Designing a minibinder for an Enterococcus BlaI/MecI/CopY family transcriptional regulator

The target sequence, which may be one domain of the regulator: MFNLSKAEYEVLFYFYDSNKSLTKSDLLEIVPSLNKNTVAVVIRNLLEKGYLEIADIRYSKKVLARAYSPCMSILEFLENGYGEAIVEKLVKHAINTFEDPQELKGLLDRISEKKHFIKNSI

The starting design, a 90-residue minibinder: DLAMIIYLLSAQIVREMLGGEKELLKVLRDFIRNADPDDPLKSVAALKRHIRRLIRKEKDPKKRKALKLILGTIEILREEGKEKAEEEEQ

A model of the two together, with the target as the first chain:
Amino acid sequence: MFNLSKAEYEVLFYFYDSNKSLTKSDLLEIVPSLNKNTVAVVIRNLLEKGYLEIADIRYSKKVLARAYSPCMSILEFLENGYGEAIVEKLVKHAINTFEDPQELKGLLDRISEKKHFIKNSI
Amino acid sequence: DLAMIIYLLSAQIVREMLGGEKELLKVLRDFIRNADPDDPLKSVAALKRHIRRLIRKEKDPKKRKALKLILGTIEILREEGKEKAEEEEQ
Repeated sequence: MFNLSKAEYEVLFYFYDSNKSLTKSDLLEIVPSLNKNTVAVVIRNLLEKGYLEIADIRYSKKVLARAYSPCMSILEFLENGYGEAIVEKLVKHAINTFEDPQELKGLLDRISEKKHFIKNSI
Repeated sequence: DLAMIIYLLSAQIVREMLGGEKELLKVLRDFIRNADPDDPLKSVAALKRHIRRLIRKEKDPKKRKALKLILGTIEILREEGKEKAEEEEQ
């Protein structure tokens, strides 16, 4: 386990899949089956654990609301849960698949560095 | 969750290599929607077989390369998930 509950995984999944910041209202529109009270608790827990950050403040249903985004790339998330060895295996496979190392490096940089998410550094 | 990670990495490969090609993203989305929470490895195996079929039929070298990268990603993550489950039982 990544030390995350099933609900925490599910919510974090939608943040990664959306490829943009989401308010709580945005998330509930994407997945109406989510419990409103559970989502609020889960977002708070993900903020405290360092998986989400506040990315923006915008209008949602005529009130200002916080928008959240992942703090880390999907590769960083994978490394935290499965360890460095799995990332090495994935990179080795990618090297074997590509003929041009510079094309591969470009792809890996984009995947490991999320320009569509707010980075954790200042 | 193994299925979610497979989806997220594979979808990102499609976005970065294939411009977010809609048919392949739909295949991945159907996979994650239909993944059995009690036995995700069955759904992963089915996705792996489907990707192999797409590779055999695909003529575009760029799309074949992306599909091969996705297939290997699935295989690596599936094997790591099986190893962690076995270690926890022992």

The site is mostly helical. Its hydrophobic surface includes the target's F2, Y9, F13, I74, L75, L78, Y82, I86, L90, F98 and L107, accompanied by the charged D17, K89, E103 and R110. The starting binder meets it mainly with helices 1 and 4.

All structures and outcomes here come from computational prediction, and none is measured. Each variant is made from, and compared with, the best design so far, called the parent. Substitutions are always in the binder.

1. Does the variant with L2M, G72E and L77K bind the target more tightly than the parent? No; predicted binding is far weaker. In the parent, L2 on helix 1 grazes the target's Y82, while on helix 4, G72 grazes target H93 and L77 rests against target L78 and I86. The variant cannot be placed reliably, so its contacts are unknown. A lysine among hydrophobic side chains is a plausible liability, as is a glutamate where glycine took little room, but their effects cannot be separated. The starting design remains the parent.

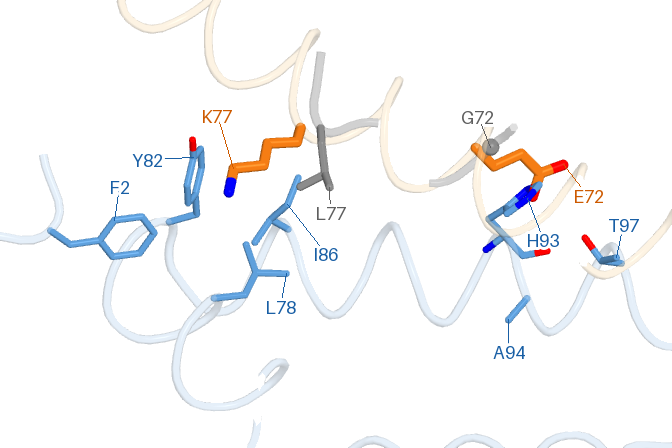
L77K and G72E laid onto the parent's pose, with old side chains in gray, new ones in orange, and target residues including L78, I86 and H93 in blue. The close-ups each come from a single predicted structure, whose polar contacts are dashed; some don't hold up in repeat predictions, and the text doesn't count them.

2. Do I5Y, I13V and E16D, all on helix 1, leave affinity intact? No, predicted affinity drops. Y5 keeps the isoleucine's contacts with target F2, L78 and Y82, and adds packing and a hydrogen bond to the backbone at target F77, which the binder's M4 now touches too. However, V13 loses a faint contact with target I111, and the shorter D16 gives up both the packing against target L107 and the salt bridge to target R110. These losses may outweigh the gains, though no substitution is tested alone. None is kept.

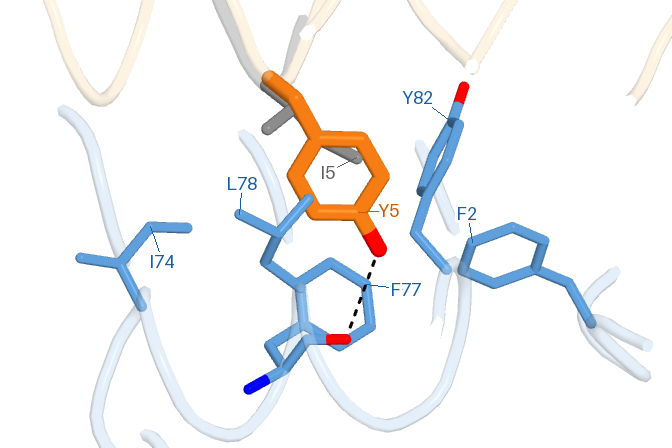
I5Y among target F2, I74, F77, L78 and Y82.

3. What's the verdict on L8F, I32N and G72L? Unfavourable, with much weaker binding predicted. The parent's L8, on helix 1, nestles among target F13, Y16, D17 and I74. Its I32, on helix 2, also meets target F13, and its G72 lies near target H93. No dependable complex emerges for the variant. Larger side chains at 8 and 72 could crowd the interface, and asparagine at 32 could be a poor partner for an aromatic ring. The parent stands.

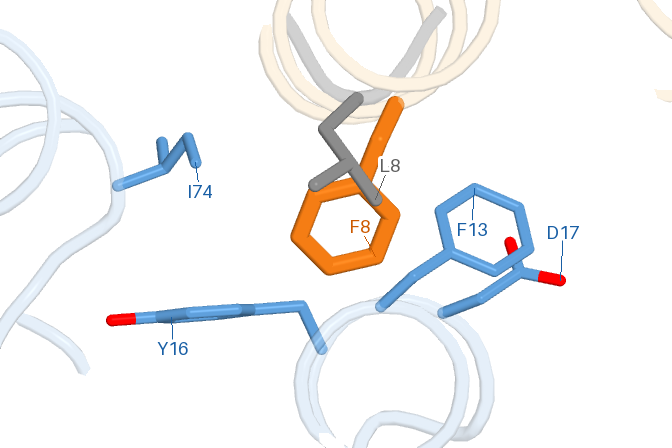
L8F laid onto the parent's pose beside target F13, Y16, D17 and I74.

4. Does the E80Q variant bind more tightly than the parent? No, computed binding is essentially unchanged. On helix 4, E80 lies against target Y82 and I86 and forms a salt bridge with target K89. Glutamine, similar in shape but neutral, keeps the packing and loses the bridge, which suggests that this charge pair contributes little. The parent retains E80.

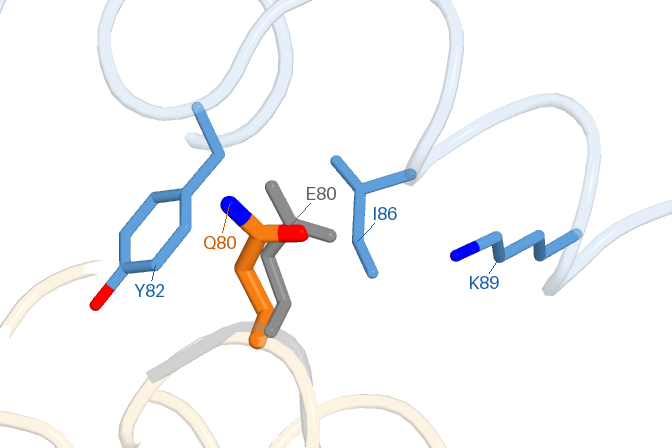
E80Q with target Y82, I86 and K89.

5. Does A11K leave affinity intact? Yes, predicted affinity is about the same. A11, on helix 1, has no lasting contact with the target, whereas lysine reaches target D17, forming a salt bridge and a hydrogen bond to its backbone. The cost of ordering a flexible side chain and removing water from the charges may cancel the benefit. The variant is set aside.

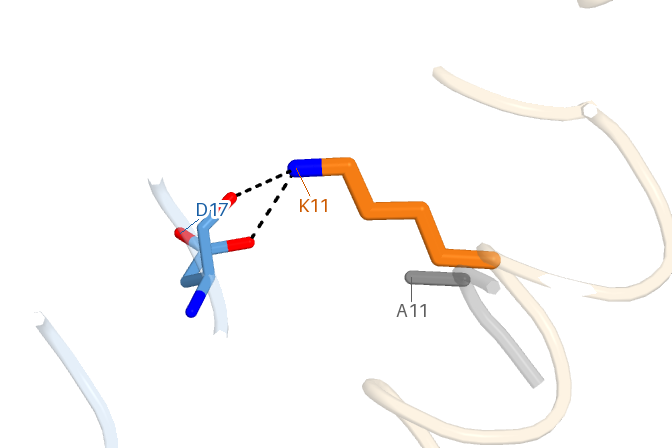
A11K beside target D17.

6. What's the verdict on D1S? Favourable: modelled binding improves. This residue sits in the loop at the binder's N terminus, and aspartate and serine alike only brush target Y9. Elsewhere, the binder's L69 loses a backbone hydrogen bond to target H93. These contacts do not explain the gain. The D1S variant becomes the parent.

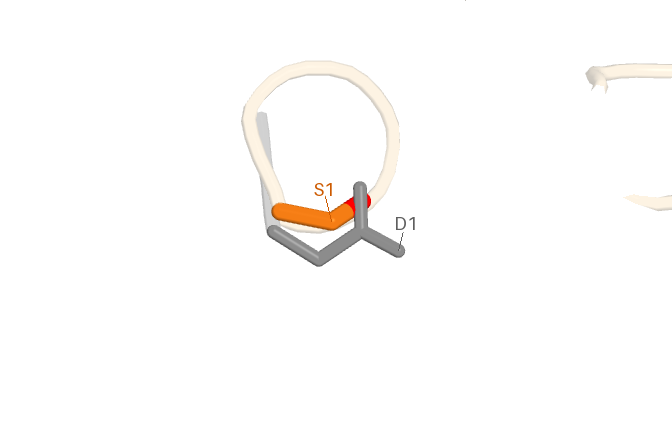
D1S, with no target residue near enough to draw.

7. With S1 in place, does A11K make the binder bind more tightly? No, predicted binding is essentially unchanged. Where alanine had no steady partner, lysine again makes a salt bridge with target D17 and a hydrogen bond to its backbone. A salt bridge also appears between the binder's D38 and the target's K6. Added charge pairs evidently need not make a better design, and the parent stays as it is.

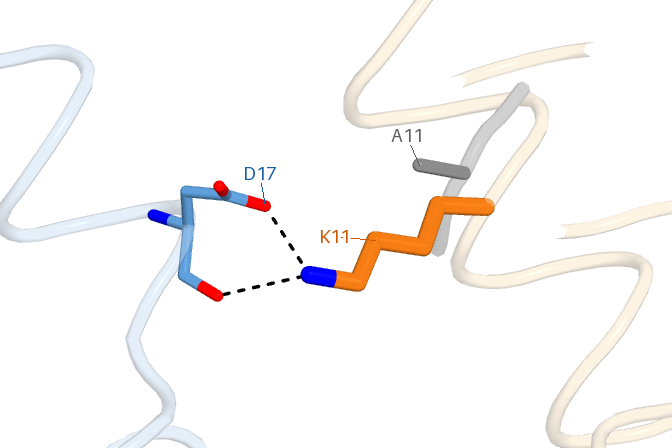
A11K and the target's D17.

8. Does affinity survive L8R, K65Y and K68L? No, computed affinity drops sharply. In the parent, L8 occupies the patch around target F13 and I74. On helix 4, K65 lies along target F98 and pairs with target E103, while K68 has a backbone hydrogen bond to target H93. The variant has no trustworthy placement. Burying arginine's charge in the leucine's largely hydrophobic surroundings is a likely cost, although the other substitutions may share the blame. All are discarded.

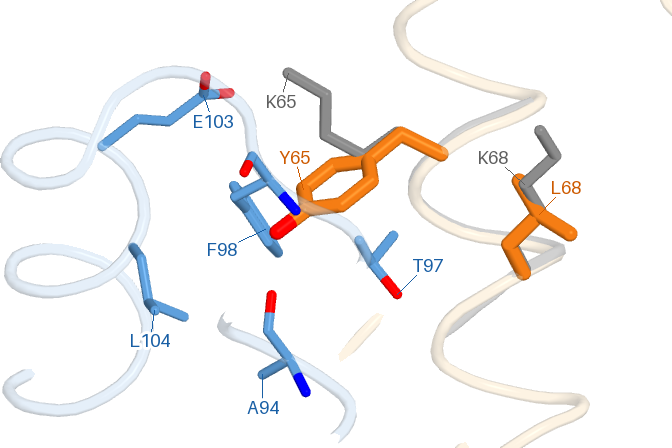
K65Y and K68L laid onto the parent's pose near target A94, T97, F98 and E103.

9. What's the verdict on K62R? Neutral, with predicted binding unchanged. K62, on helix 4, makes no consistent contact, while arginine extends to a salt bridge with target E103. That glutamate already pairs with the binder's K65, so another positive partner may have little to add. The parent keeps K62.

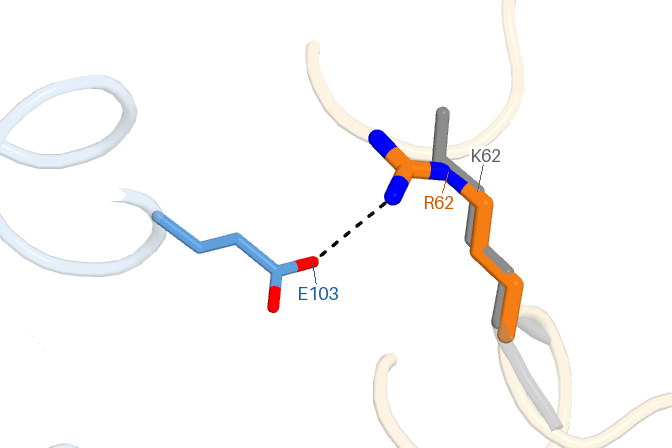
K62R beside target E103.

10. Does the variant with L2I, A11K and E89A bind more tightly than the parent? Yes, it is predicted to bind more tightly. I2 settles against target Y82, which leucine only skimmed, and K11 makes its familiar bonds to target D17. Binder position 89, on helix 4, has no steady contact before or after. Since A11K alone is neutral, closer packing at position 2 is an attractive explanation, but the loss of a negative charge at 89 or a combined effect is also possible. All three substitutions join D1S in the parent.

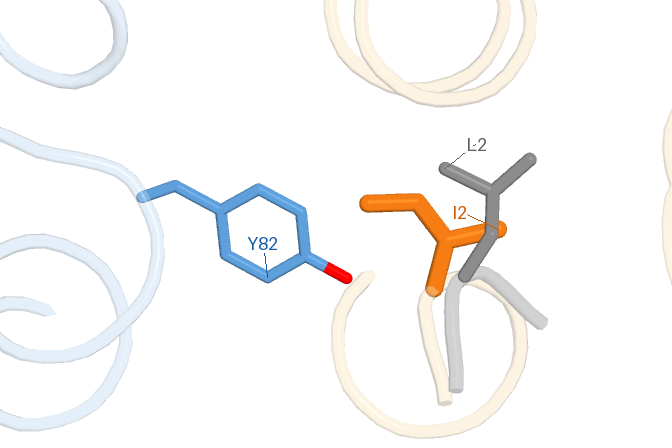
L2I beside target Y82.

11. Does M4K leave affinity where it was? No, predicted affinity actually increases. On helix 1, M4 touches target Y9, F13 and F77, and lysine keeps Y9 and F13 while releasing F77. The binder's S1 gains a backbone hydrogen bond to target Y9, and its R15 now lies near the like-charged target K115. Lysine may suit this spot because its hydrocarbon stem can lie against aromatic rings while its tip stays in water, and the new bond at S1 may help. M4K is carried forward.

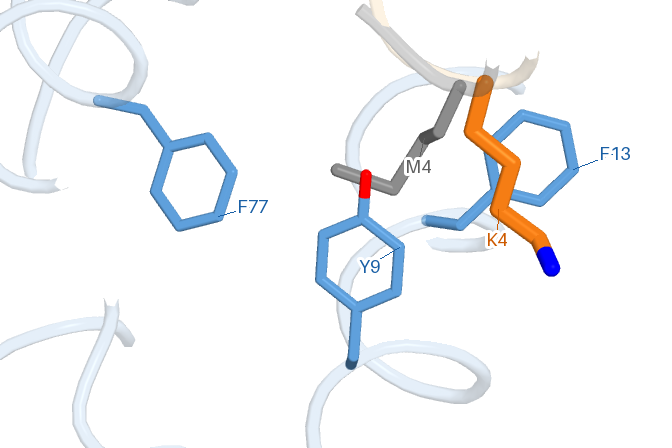
M4K with target Y9, F13 and F77.

12. What's the verdict on K84E? Neutral: modelled binding is about the same. Either side chain at this helix 4 position leans on target Y82, and glutamate adds a hydrogen bond to it. The close approach of binder R15 to target K115 also disappears. Tolerance of a charge reversal suggests that the sign of the charge matters little here. K84 stays.

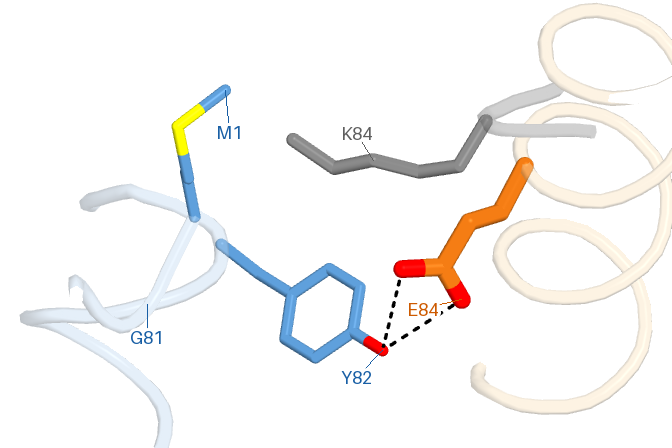
K84E near target M1, G81 and Y82.

13. Do L9Y, K65W and I76D give tighter binding than the parent? No; binding is expected to be far weaker. The parent's L9, on helix 1, fits against target I74 and L75. On helix 4, its K65 meets target F98 and E103, and its I76 sits among target I86, K89, L90 and H93. The variant's position on the target is uncertain. Aspartate would put a charge where isoleucine supplies hydrophobic packing, and the large rings might not fit, but any of these could be responsible. The parent is unchanged.

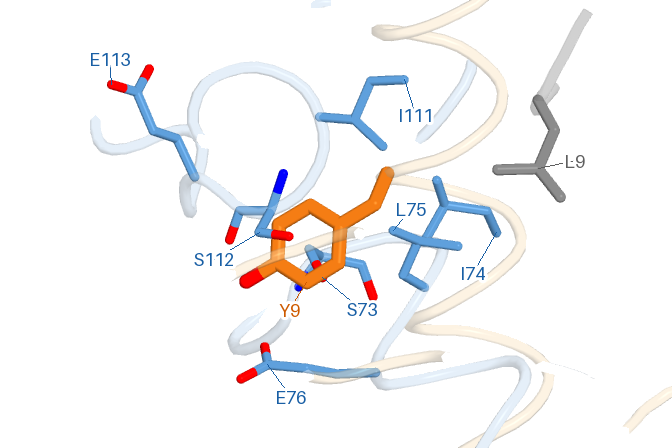
L9Y laid onto the parent's pose, with target residues including I74, L75 and I111.

14. Does E80Q leave the affinity of the present parent intact? Yes, computed affinity is intact. In this parent, E80 already lacks its salt bridge to target K89, and glutamine preserves the packing against target Y82 and I86. Binder K84 picks up target M1, and binder R15 is no longer close to target K115. As in variant 4, the charge at position 80 appears dispensable. The substitution is not adopted.

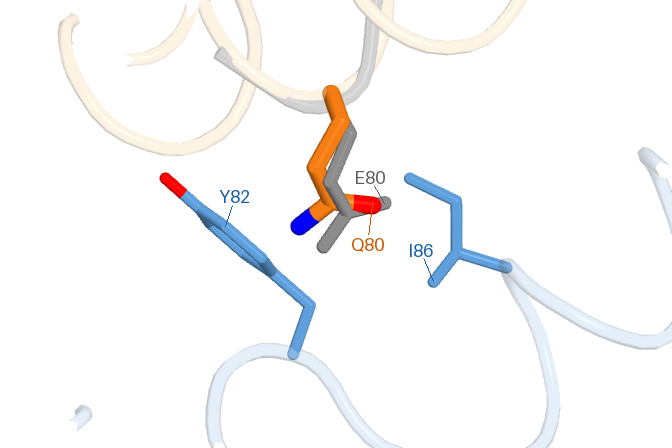
E80Q with target Y82 and I86.

15. What's the verdict on K4M, Y7W and I13V? Unfavourable, with far weaker predicted binding. M4 holds target F13 but loses target Y9. Also on helix 1, Y7 lies against target F13 and D17 and hydrogen bonds to D17, whereas W7 retains only the packing with D17. V13, like isoleucine, just grazes target I111. Along the helix, binder I5, L9 and R15 lose packing with target F2, L75 and N19 respectively, though R15 gains a hydrogen bond to the backbone of target D17. Undoing M4K probably costs something, and the bulky tryptophan, lacking tyrosine's hydroxyl, may unseat the helix. None of these is kept.

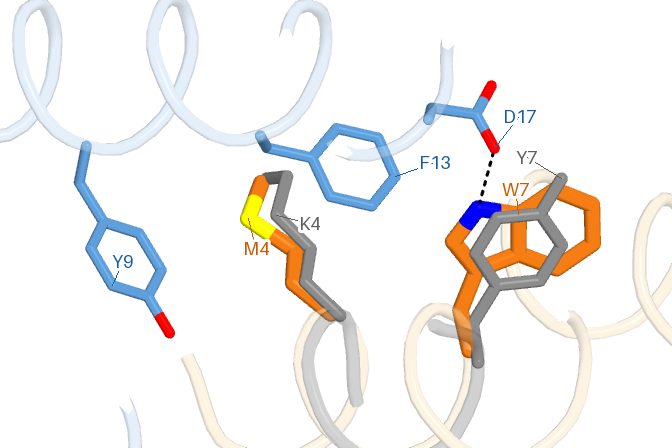
K4M and Y7W with target Y9, F13 and D17.

16. Does the L69T variant bind more tightly than the parent? No, modelled binding is essentially unchanged. L69, on helix 4, touches target A94 and F98, and the smaller threonine keeps only F98. Binder L9 loses target I74 and binder K68 loses its backbone hydrogen bond to target H93. Meanwhile, binder K65 gains packing with target E103, and binder R15 parts from target K115. The changes may offset each other, or the leucine's full bulk may be unnecessary. L69 remains.

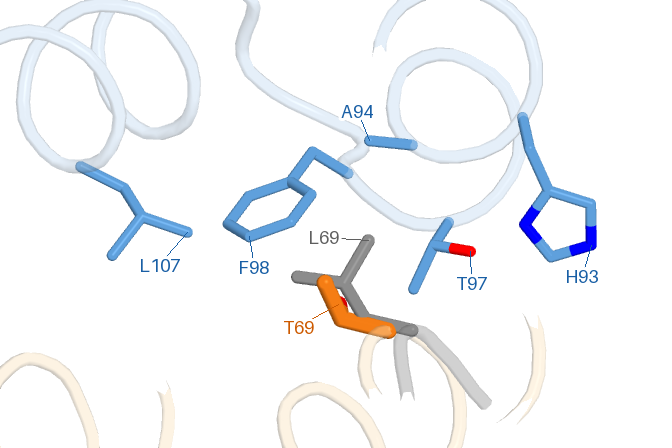
L69T among target H93, A94, T97, F98 and L107.

17. Does K65I leave affinity intact? Yes, predicted affinity holds. Isoleucine keeps the lysine's contact with target F98 but cannot form its salt bridge to target E103. Binder K68 and L69 gain packing against target T97, while binder R15 loses a hydrogen bond to target N19. Covering F98 may matter more at position 65 than pairing charges does. The parent keeps K65.

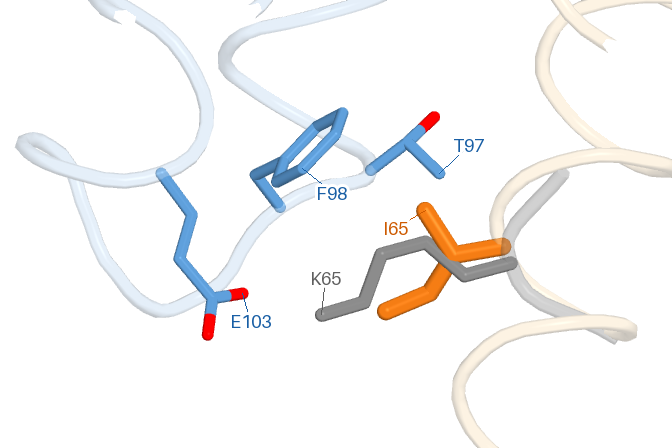
K65I with target T97, F98 and E103.

18. What's the verdict on R15Y? Unfavourable: computed binding is much weaker. R15, on helix 1, lies against target N19 and hydrogen bonds to it, despite the positive charge of target K115 nearby. With tyrosine there, no reliable binding arrangement is found, and this time a single substitution is responsible. Variant 17 loses the hydrogen bond harmlessly, so that bond alone is an unlikely explanation. A rigid ring may fail to fit where the flexible arginine does. R15 stays.

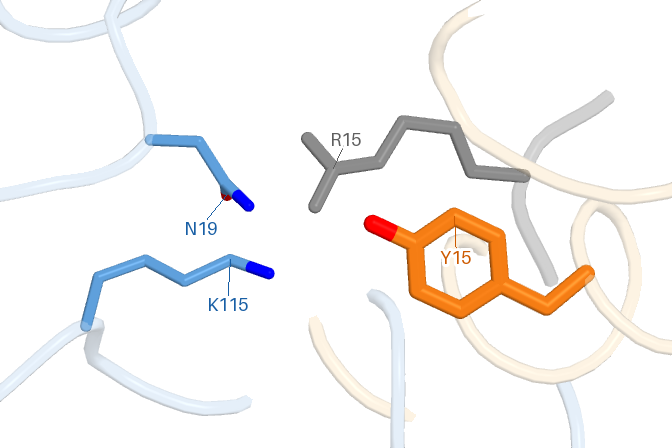
R15Y laid onto the parent's pose near target N19 and K115.

19. Does the E23D variant bind more tightly than the parent? No, predicted binding is essentially unchanged. Neither acid at this helix 2 position makes steady contact with the target, so shortening the side chain presumably alters little. Binder R15 again ceases to lie near target K115, without evident benefit. The parent retains E23.

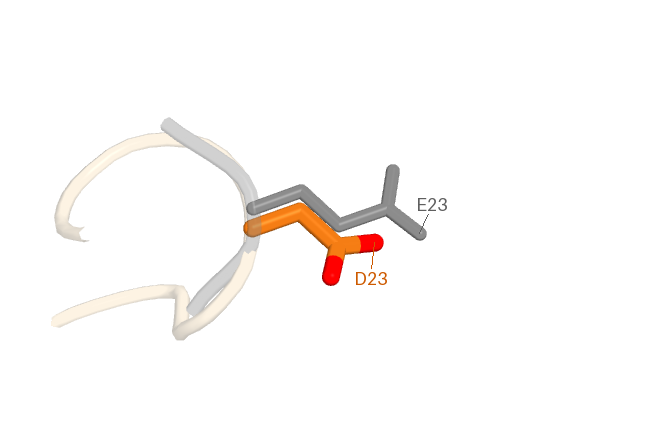
E23D, with no target residue near enough to draw.

The best design overall is variant 11, which carries D1S, L2I, M4K, A11K and E89A. Its interface is modelled with confidence, and its predicted binding is far better than that of the starting design.

Its sequence: SIAKIIYLLSKQIVREMLGGEKELLKVLRDFIRNADPDDPLKSVAALKRHIRRLIRKEKDPKKRKALKLILGTIEILREEGKEKAEEEAQ

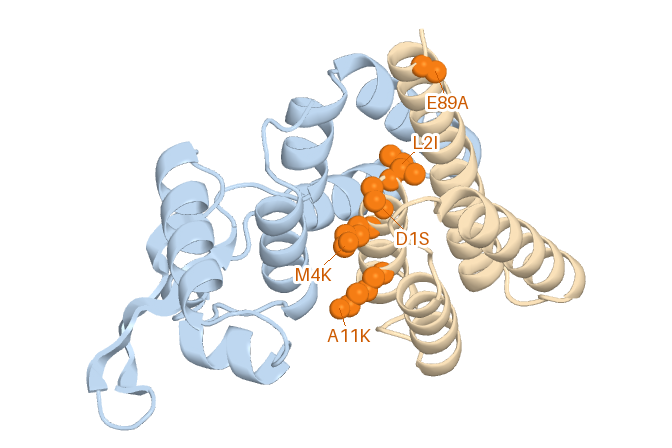
The whole final complex, with the target in pale blue, the binder in pale orange, and side chains that differ from the start as orange spheres.

Against this target, the predictions favour a binder that lays hydrophobic side chains from helices 1 and 4 across the site. On helix 1, I2 and I5 meet target Y82, L8 fits between target F13 and I74, L9 covers target I74 and L75, and M17 reaches target F98 and L107. On helix 4, T73, I76 and L77 cover the surface around target L78, I86 and L90. Aliphatic residues are the safer choice at binder positions 8, 9, 76 and 77, as is glycine at 72. Variants with charges or extra bulk at these positions fare far worse, though always with several substitutions at once.

Around that core, the predictions favour serine over aspartate at binder position 1, lysine over methionine at 4 and, strongly, arginine over tyrosine at 15, each shown by a single substitution. Support for I2, K11 and A89 applies to them as a group. The case for keeping Y7 against target D17, E16 against target L107 and R110, and isoleucine at 13 likewise rests on combined changes.

The predictions are indifferent to threonine at binder position 69, to isoleucine at 65, to glutamine at 80 and to glutamate at 84, all of which preserve contact with target F98 or Y82. New salt bridges from positions 11 or 62 bring no predicted gain alone, so hydrophobic fit should not be traded away for extra charge pairs.